The target is a YopX protein domain-containing protein from Paenibacillus.

Target sequence: MSVSHDSRKGDKIYVIEGFIAKPYFDEEDNFDIMASTRLDVGDSVEYIDWYDKYVGDNLYKNIQYKHHITGEILGAVETYFVTEEVWNGLLDYFKNSDA

Starting nanobody, numbered sequentially along the chain: QVQLQESGGGLVQAGGSLRLSCAASGRTVSIPIMGWFRQAPGKEREFVAAVFWGVDITYYADSVKGRFTISRDNAKNTVFLQMNSLKPEDTAVYYCAGLSLKPIGGEIEENVYWGKGTQVTVSS

A model of the two together, with the target as the first chain:
Amino acid sequence: MSVSHDSRKGDKIYVIEGFIAKPYFDEEDNFDIMASTRLDVGDSVEYIDWYDKYVGDNLYKNIQYKHHITGEILGAVETYFVTEEVWNGLLDYFKNSDA
Amino acid sequence: QVQLQESGGGLVQAGGSLRLSCAASGRTVSIPIMGWFRQAPGKEREFVAAVFWGVDITYYADSVKGRFTISRDNAKNTVFLQMNSLKPEDTAVYYCAGLSLKPIGGEIEENVYWGKGTQVTVSS
């Protein structure tokens, strides 16, 4: 199940693909990248909510989240994240994939 | 679609060393874990070592701890296995593997990609 379906406010979620963190609202998608925080695979953040966002004609589910260190309220497409349950199972899944 | 290619296998005397490499190719796909498995004749394939994105998080099978070192080039999705103090029981085909995660609809699809394997033979 996806983060948007299974998560509740306050849940820890994990990054599975690196990206530059953006403010939850950025109408022009322009901000100072040198001041921006990068998130990498294995970083965890606090889930707040999900929302729809258009990119061109396409509608994507996005996650509103709180940065675990800075406390900033940020947004990113849900495909960057997995639930804590999925994350905690990754090593065991990998180690046993021979079957 | 990710393709994995191993290199560095061969014949070595007991006590010797080998370094295996595995390069991932294909379009960009998140691969949070890469690692190595091995299969000796008549045995099941077994886990050897894994590394998460960022080389400071590693895991080893007990039989290789202290002798093998896994590392990863984060920029190129390439993983290495440095094998020192090799023993005849390390003789096996060594397989590179990578775990990718892909969201599909409301679910996460885990895919494990396998290389074709490289033979390591340790003689007495």

All structures and changes in binding described here are computed predictions, not measurements.

## Step 1: position 57

What does Ile57→Ser do, at a CDR2 residue that has no consistent contact with the target?

Predicted affinity rises, and this variant becomes the baseline. The serine makes no lasting contact either, and a backbone hydrogen bond between the binder's Gly106 and the target's Ser2 disappears. The contacts do not explain the gain.

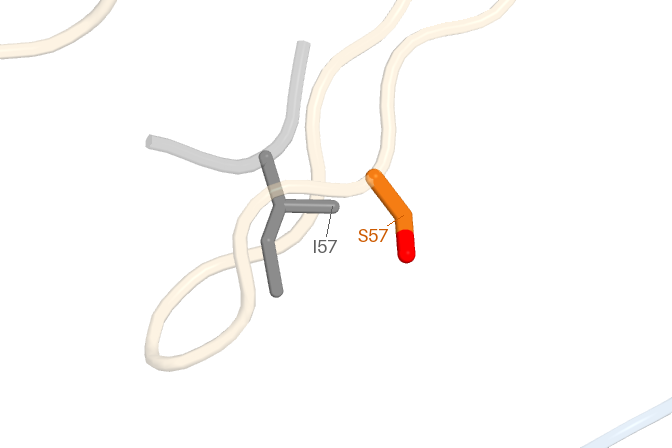
Ile57→Ser has no target residue near enough to draw; close-ups show old side chains in gray, new ones in orange and target residues in blue. Dashes in these pictures mark polar contacts in a single prediction; the text goes by what most predictions agree on, which may be fewer bonds.

## Step 2: positions 33, 99 and 101

Ile33 in CDR1 lies against the target's Leu90 and Phe94, while in CDR3 Leu99 meets Leu90, Tyr93 and Phe94, and Leu101 meets Ile16 and Leu90. What follows from Ile33→Arg/Leu99→Gly/Leu101→Ala?

Predicted affinity falls sharply, so the baseline stays. The binder can no longer be placed reliably on the target. Stripping away two leucines while bringing a charge to a hydrophobic patch probably undoes the core of the interface, though no single substitution can be blamed.

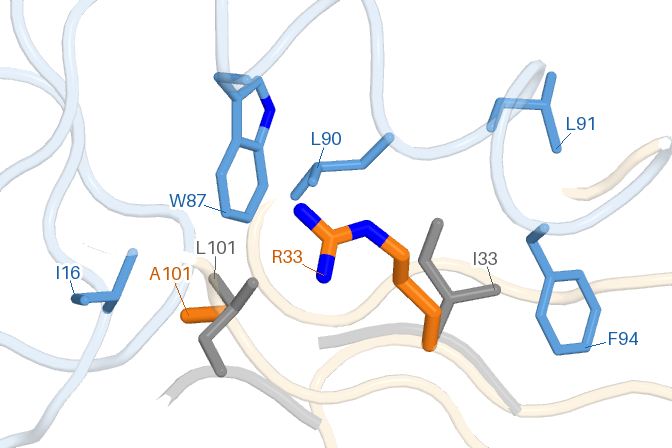
Ile33→Arg and Leu101→Ala, overlaid on the earlier pose, with target Ile16, Trp87, Leu90, Leu91 and Phe94.

## Step 3: position 30

How does Ser30→Ala fare, given that this CDR1 serine hydrogen-bonds to the backbone of the target's Ile16?

Predicted affinity holds about level, and the serine is kept. Alanine has no hydroxyl and only grazes the target's Ile16 and Glu17. The hydrogen bond seems to be worth little, perhaps because water can satisfy the same groups.

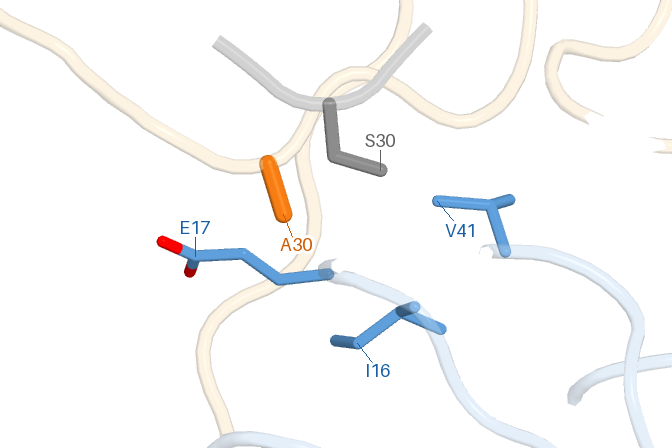
Ser30→Ala with target Ile16, Glu17 and Val41.

## Step 4: position 103

Pro103 in CDR3 rests on the target's Thr79. What happens with Pro103→Asn?

Predicted affinity rises, giving a new baseline. Asparagine keeps the Thr79 contact and adds hydrogen bonds to the target's backbone at Glu78 and Phe81. Proline has no hydrogen to donate, so the amide may suit this stretch of backbone better. Removing the ring could also let the loop relax.

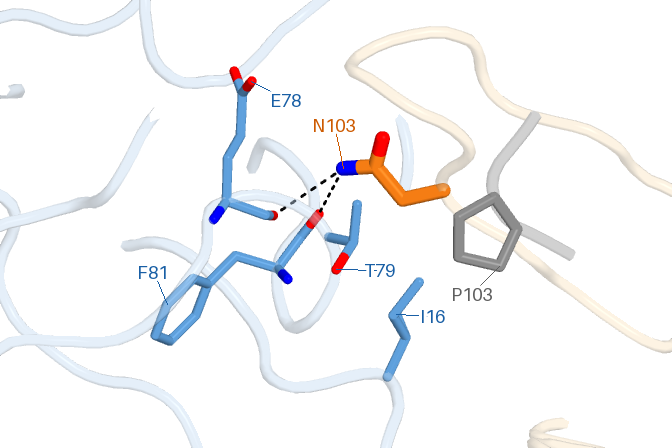
Pro103→Asn with target Ile16, Glu78, Thr79 and Phe81.

## Step 5: positions 32, 33 and 110

In CDR1, Pro32 touches the target's Trp87 and Leu90, and Ile33 touches Leu90 and Phe94. Glu110 in CDR3 leans on the target's Tyr93 and hydrogen-bonds to it through its own backbone. What comes of Pro32→Ala/Ile33→Val/Glu110→Leu?

Predicted affinity rises, and all three substitutions enter the baseline. Ala32 retains only Trp87, Val33 keeps both partners, and Leu110 lies against Tyr93 without the hydrogen bond. Leucine may suit the aromatic ring better than a charged glutamate does, but the gain belongs to the trio as a whole.

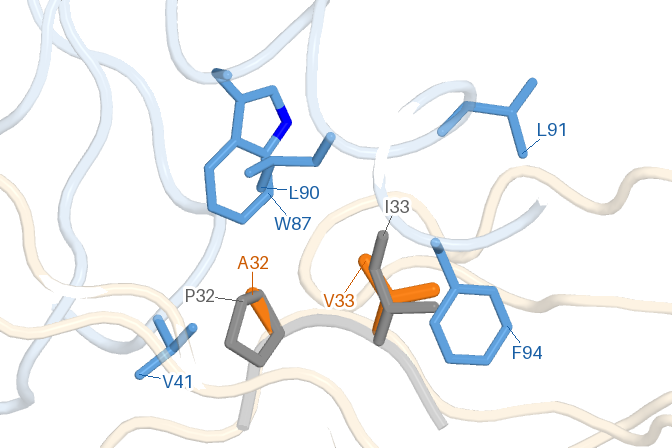
Pro32→Ala and Ile33→Val with target Val41, Trp87, Leu90, Leu91 and Phe94.

## Step 6: position 52

Phe52 in CDR2 sits against Trp87, Leu90 and Leu91 on the target's helix. What is the effect of Phe52→Trp?

Predicted affinity falls, and phenylalanine stays. Tryptophan keeps Trp87 and Leu91 and reaches Asn88, while the binder's Tyr59 picks up the target's Lys95. However, both position 52 and the binder's Val33 lose touch with Leu90. The larger ring probably fits the helix less closely.

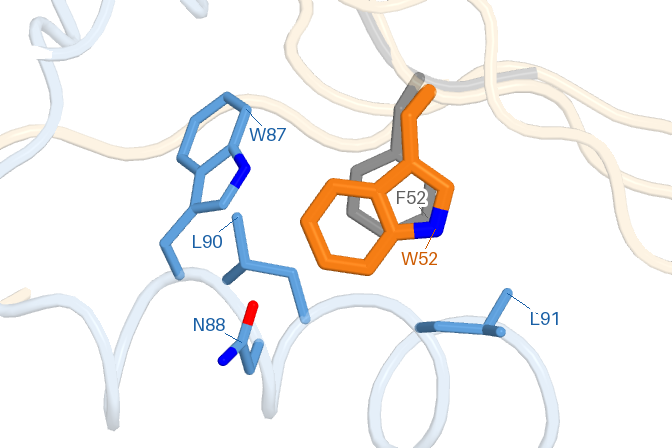
Phe52→Trp with target Trp87, Asn88, Leu90 and Leu91.

## Step 7: position 108

What about Ile108→Leu, in a part of CDR3 that contacts the target's Val82 and Val86?

There is little change in predicted affinity, and the baseline stands. Leucine only brushes the two valines, and the binder's Asn103 loses its hydrogen bond to the target's Glu78. Neither contact appears essential.

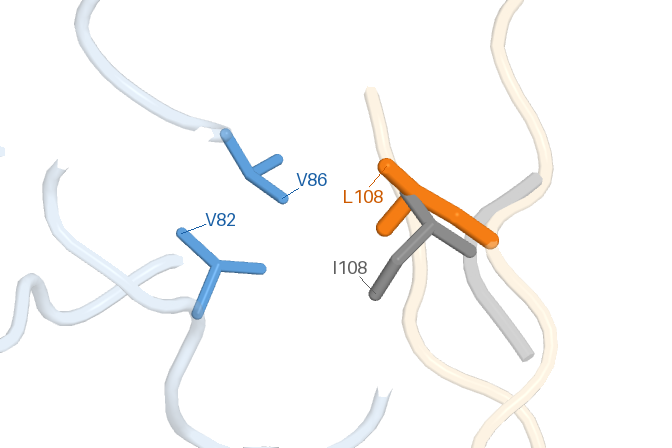
Ile108→Leu with target Val82 and Val86.

## Step 8: positions 34, 52 and 108

Met34 in CDR1 skims the target's Phe94, Phe52 meets Trp87, Leu90 and Leu91, and Ile108 meets Val82 and Val86. How does Met34→Ser/Phe52→Trp/Ile108→Leu compare with the baseline?

Predicted affinity falls, and none of the three is adopted here. Ser34 still skims Phe94, Leu108 keeps Val86, and Trp52 again misses Leu90. As in the separate steps, the binder's Tyr59 gains Lys95 and its Asn103 loses the bond to Glu78. Tryptophan is the likeliest cause, since it lowers predicted affinity on its own.

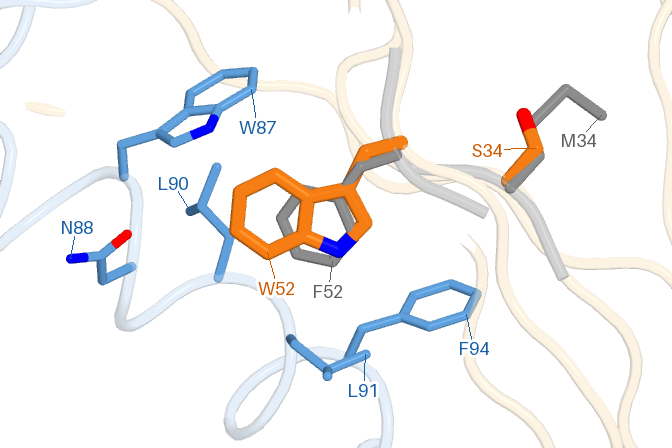
Phe52→Trp and Met34→Ser with target Trp87, Asn88, Leu90, Leu91 and Phe94.

## Step 9: position 112

Val112 in CDR3 touches the target's Tyr93 and Ser97. Where does Val112→Thr lead?

Predicted affinity stays much the same, so valine remains. Threonine, similar in shape, stays against Ser97 and hydrogen-bonds to it, but gives up Tyr93. The polar gain and the nonpolar loss may roughly cancel.

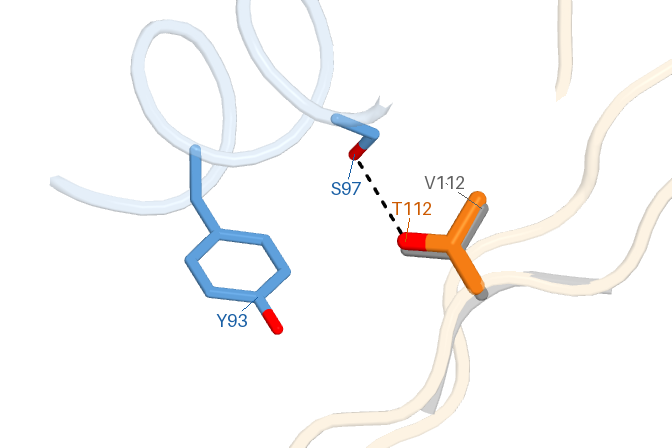
Val112→Thr with target Tyr93 and Ser97.

## Step 10: positions 31 and 54

Ile31 in CDR1 has only a faint contact with the target's Val41, as does Gly54 in CDR2 with Val41 and Gly42. What does Ile31→Leu/Gly54→Leu bring?

Predicted affinity falls, and the pair is dropped. Leu31 finds no regular partner. Leu54 settles against Val41, but the binder's Trp53 loses that residue and its Val33 loses Leu90. The added bulk may displace its neighbours, or the loop may need glycine's flexibility, though the two substitutions cannot be told apart.

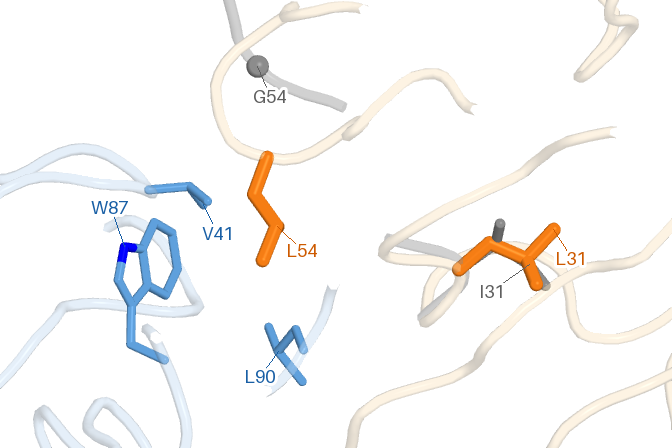
Gly54→Leu and Ile31→Leu, with the old binder overlaid on the new pose, beside target Val41, Trp87 and Leu90.

## Step 11: positions 34 and 53

Met34 lightly touches the target's Phe94, and Trp53 in CDR2 rests on its Val41. What is the result of Met34→Ser/Trp53→Arg?

Predicted affinity rises, and both substitutions are carried forward. Arginine keeps the Val41 contact and forms a salt bridge with the target's Asp40, while Ser34 remains marginal to Phe94. A long aliphatic stem with a positive tip suits a valine beside an aspartate. That is a plausible source of the gain, although neither substitution is tested alone.

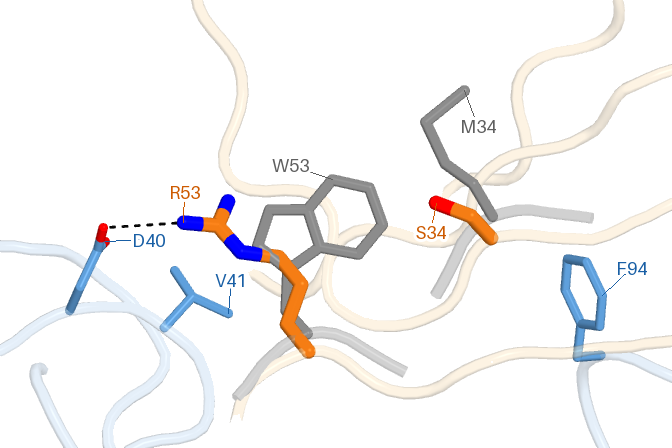
Trp53→Arg and Met34→Ser with target Asp40, Val41 and Phe94.

## Step 12: position 35

Gly35 in CDR1 just reaches the target's Phe94. How does the complex respond to Gly35→Arg?

Predicted affinity falls steeply, and glycine is retained. Arginine makes only glancing contacts with the target's Phe94, Ser97 and Asp98, and the pose shifts. The binder's Leu101 gains Phe94, but its framework Phe37 loses Phe94 and Lys95, and its Ala32 loses Trp87. Glycine probably leaves room for the Phe94 ring, which a long charged side chain crowds.

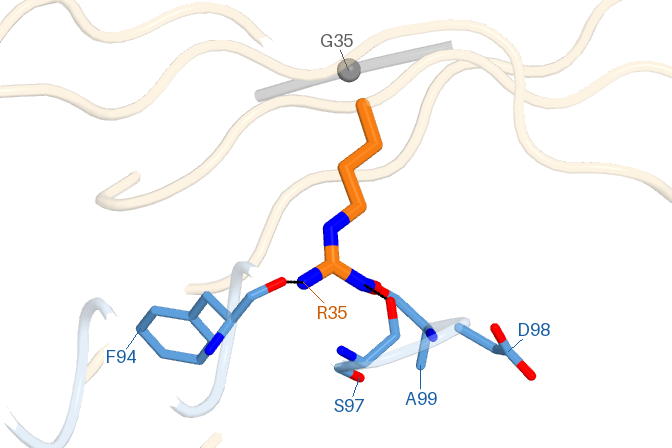
Gly35→Arg, with the old binder overlaid on the new pose, beside target Phe94, Ser97, Asp98 and Ala99.

## Step 13: positions 33, 99 and 112

Val33 contacts the target's Leu90 and Phe94, Leu99 contacts Leu90, Tyr93 and Phe94, and Val112 now contacts Ser97. What happens under Val33→Glu/Leu99→Val/Val112→Ser?

Predicted affinity falls, leaving the baseline as it is. Glu33 hydrogen-bonds to the target's Leu91 backbone, Ser112 bonds to Tyr93 and Ser97, and the binder's Ile108 closes on Val82. Yet Glu33 and Val99 both lose Leu90, even though they keep their aromatic partners. The new bonds probably cannot repay that loss and the cost of a charge beside Phe94, but the individual effects are unresolved.

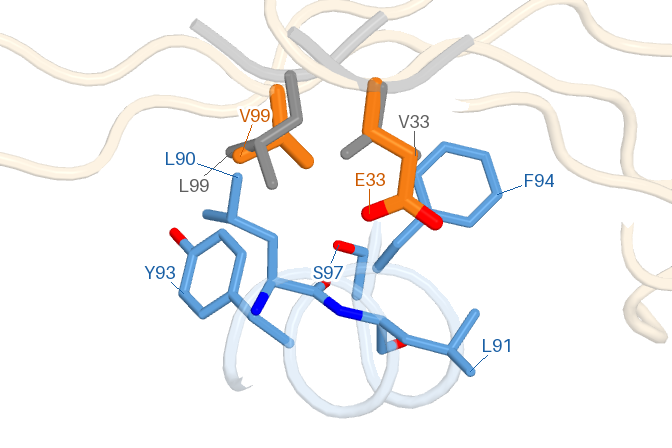
Leu99→Val and Val33→Glu with target Leu90, Leu91, Tyr93, Phe94 and Ser97.

## Step 14: position 101

What does Leu101→Val do, where the leucine spans the target's Ile16 and Leu90?

Predicted affinity is essentially unchanged, and leucine is kept. Valine reaches both partners, and the binder's Leu110 gains a contact with Leu90. A somewhat smaller hydrophobic side chain seems sufficient here.

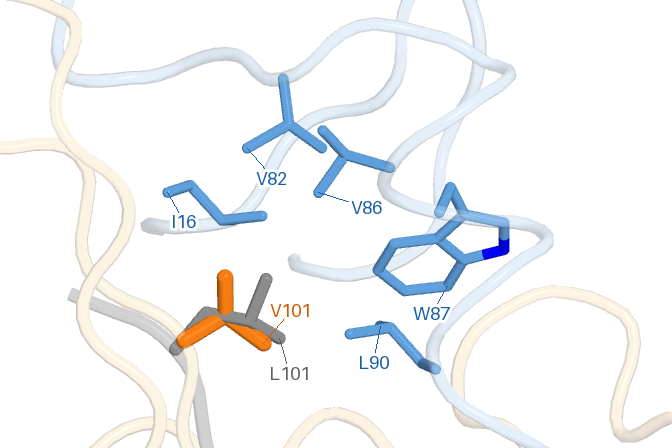
Leu101→Val with target Ile16, Val82, Val86, Trp87 and Leu90.

## Step 15: position 108

In the current baseline, Ile108 only grazes the target's Val82. How does Ile108→Leu fare in this setting?

Predicted affinity hardly moves, so isoleucine stays. Leucine lies against both Val82 and Val86, and the binder's Ser30 comes to touch the target's Val41. With no clear effect in either background, this position seems indifferent to the two isomers.

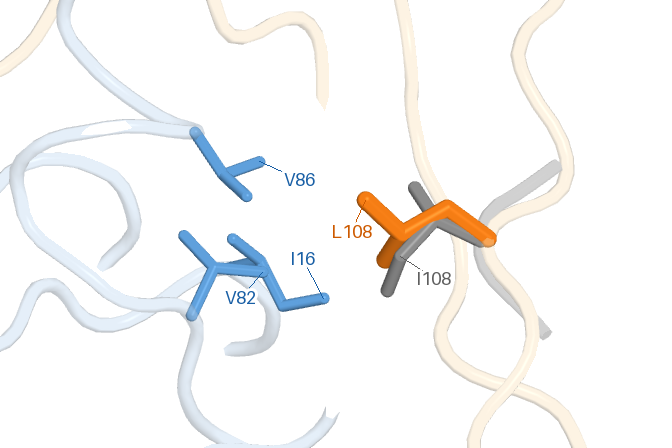
Ile108→Leu with target Ile16, Val82 and Val86.

## Step 16: positions 35 and 97

Gly35 skims the target's Phe94, and Ala97 in CDR3 sits against the same ring. What comes of Gly35→Asn/Ala97→Met?

Predicted affinity falls a long way, and the baseline is unchanged. No dependable binding pose emerges. Both substitutions enlarge small residues beside Phe94, so they probably fill the space it needs. That agrees with Gly35→Arg, although the share due to methionine is unknown.

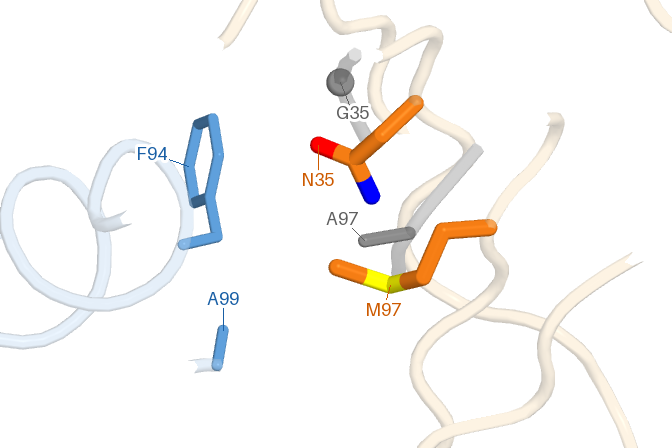
Ala97→Met and Gly35→Asn with target Phe94 and Ala99.

## What does this target want from a binder?

The best design is the baseline from step 11, carrying Pro32→Ala/Ile33→Val/Met34→Ser/Trp53→Arg/Ile57→Ser/Pro103→Asn/Glu110→Leu. Its predicted affinity is far above that of the starting nanobody, and its interface is modelled with confidence.

Final sequence: QVQLQESGGGLVQAGGSLRLSCAASGRTVSIAVSGWFRQAPGKEREFVAAVFRGVDSTYYADSVKGRFTISRDNAKNTVFLQMNSLKPEDTAVYYCAGLSLKNIGGEIELNVYWGKGTQVTVSS

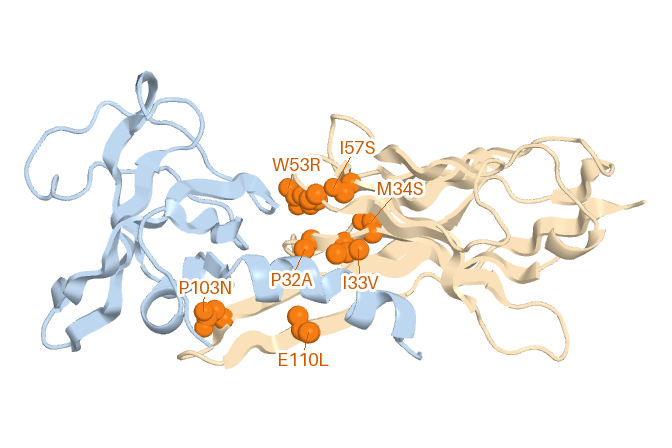
The whole final complex, with the target in pale blue, the binder in pale orange and side chains that differ from the start as orange spheres.

Above all, the predictions favor a close hydrophobic fit around the target's Trp87, Leu90, Leu91, Tyr93 and Phe94. The binder surrounds Phe94 with Val33, Leu99 and framework Phe37 and Phe47, while the small Gly35, Ala50 and Ala97 appear to leave it room. Val33, Phe52, Leu99 and Leu101 cover Leu90, with Ala32 on Trp87, Tyr59 on Leu91 and Leu110 on Tyr93. Val112 and framework Trp114 meet the target's tail at Ser97.

At the rim, the predictions favor designs with arginine at binder position 53, facing the target's Asp40, and asparagine at 103, beside Thr79, although the asparagine's hydrogen bonds do not persist in the final model. Serine is also preferred at 57, for no visible reason. Positions 30, 101, 108 and 112 tolerate the conservative substitutions tried singly.

The predictions disfavor a larger residue at 35 and tryptophan at 52. On the weaker evidence of combined substitutions, they also argue against a charge at 33, a shorter side chain at 99, and added bulk at 54 or 97. Extra hydrogen bonds are not predicted to make up for a looser fit around the target's Leu90 and Phe94.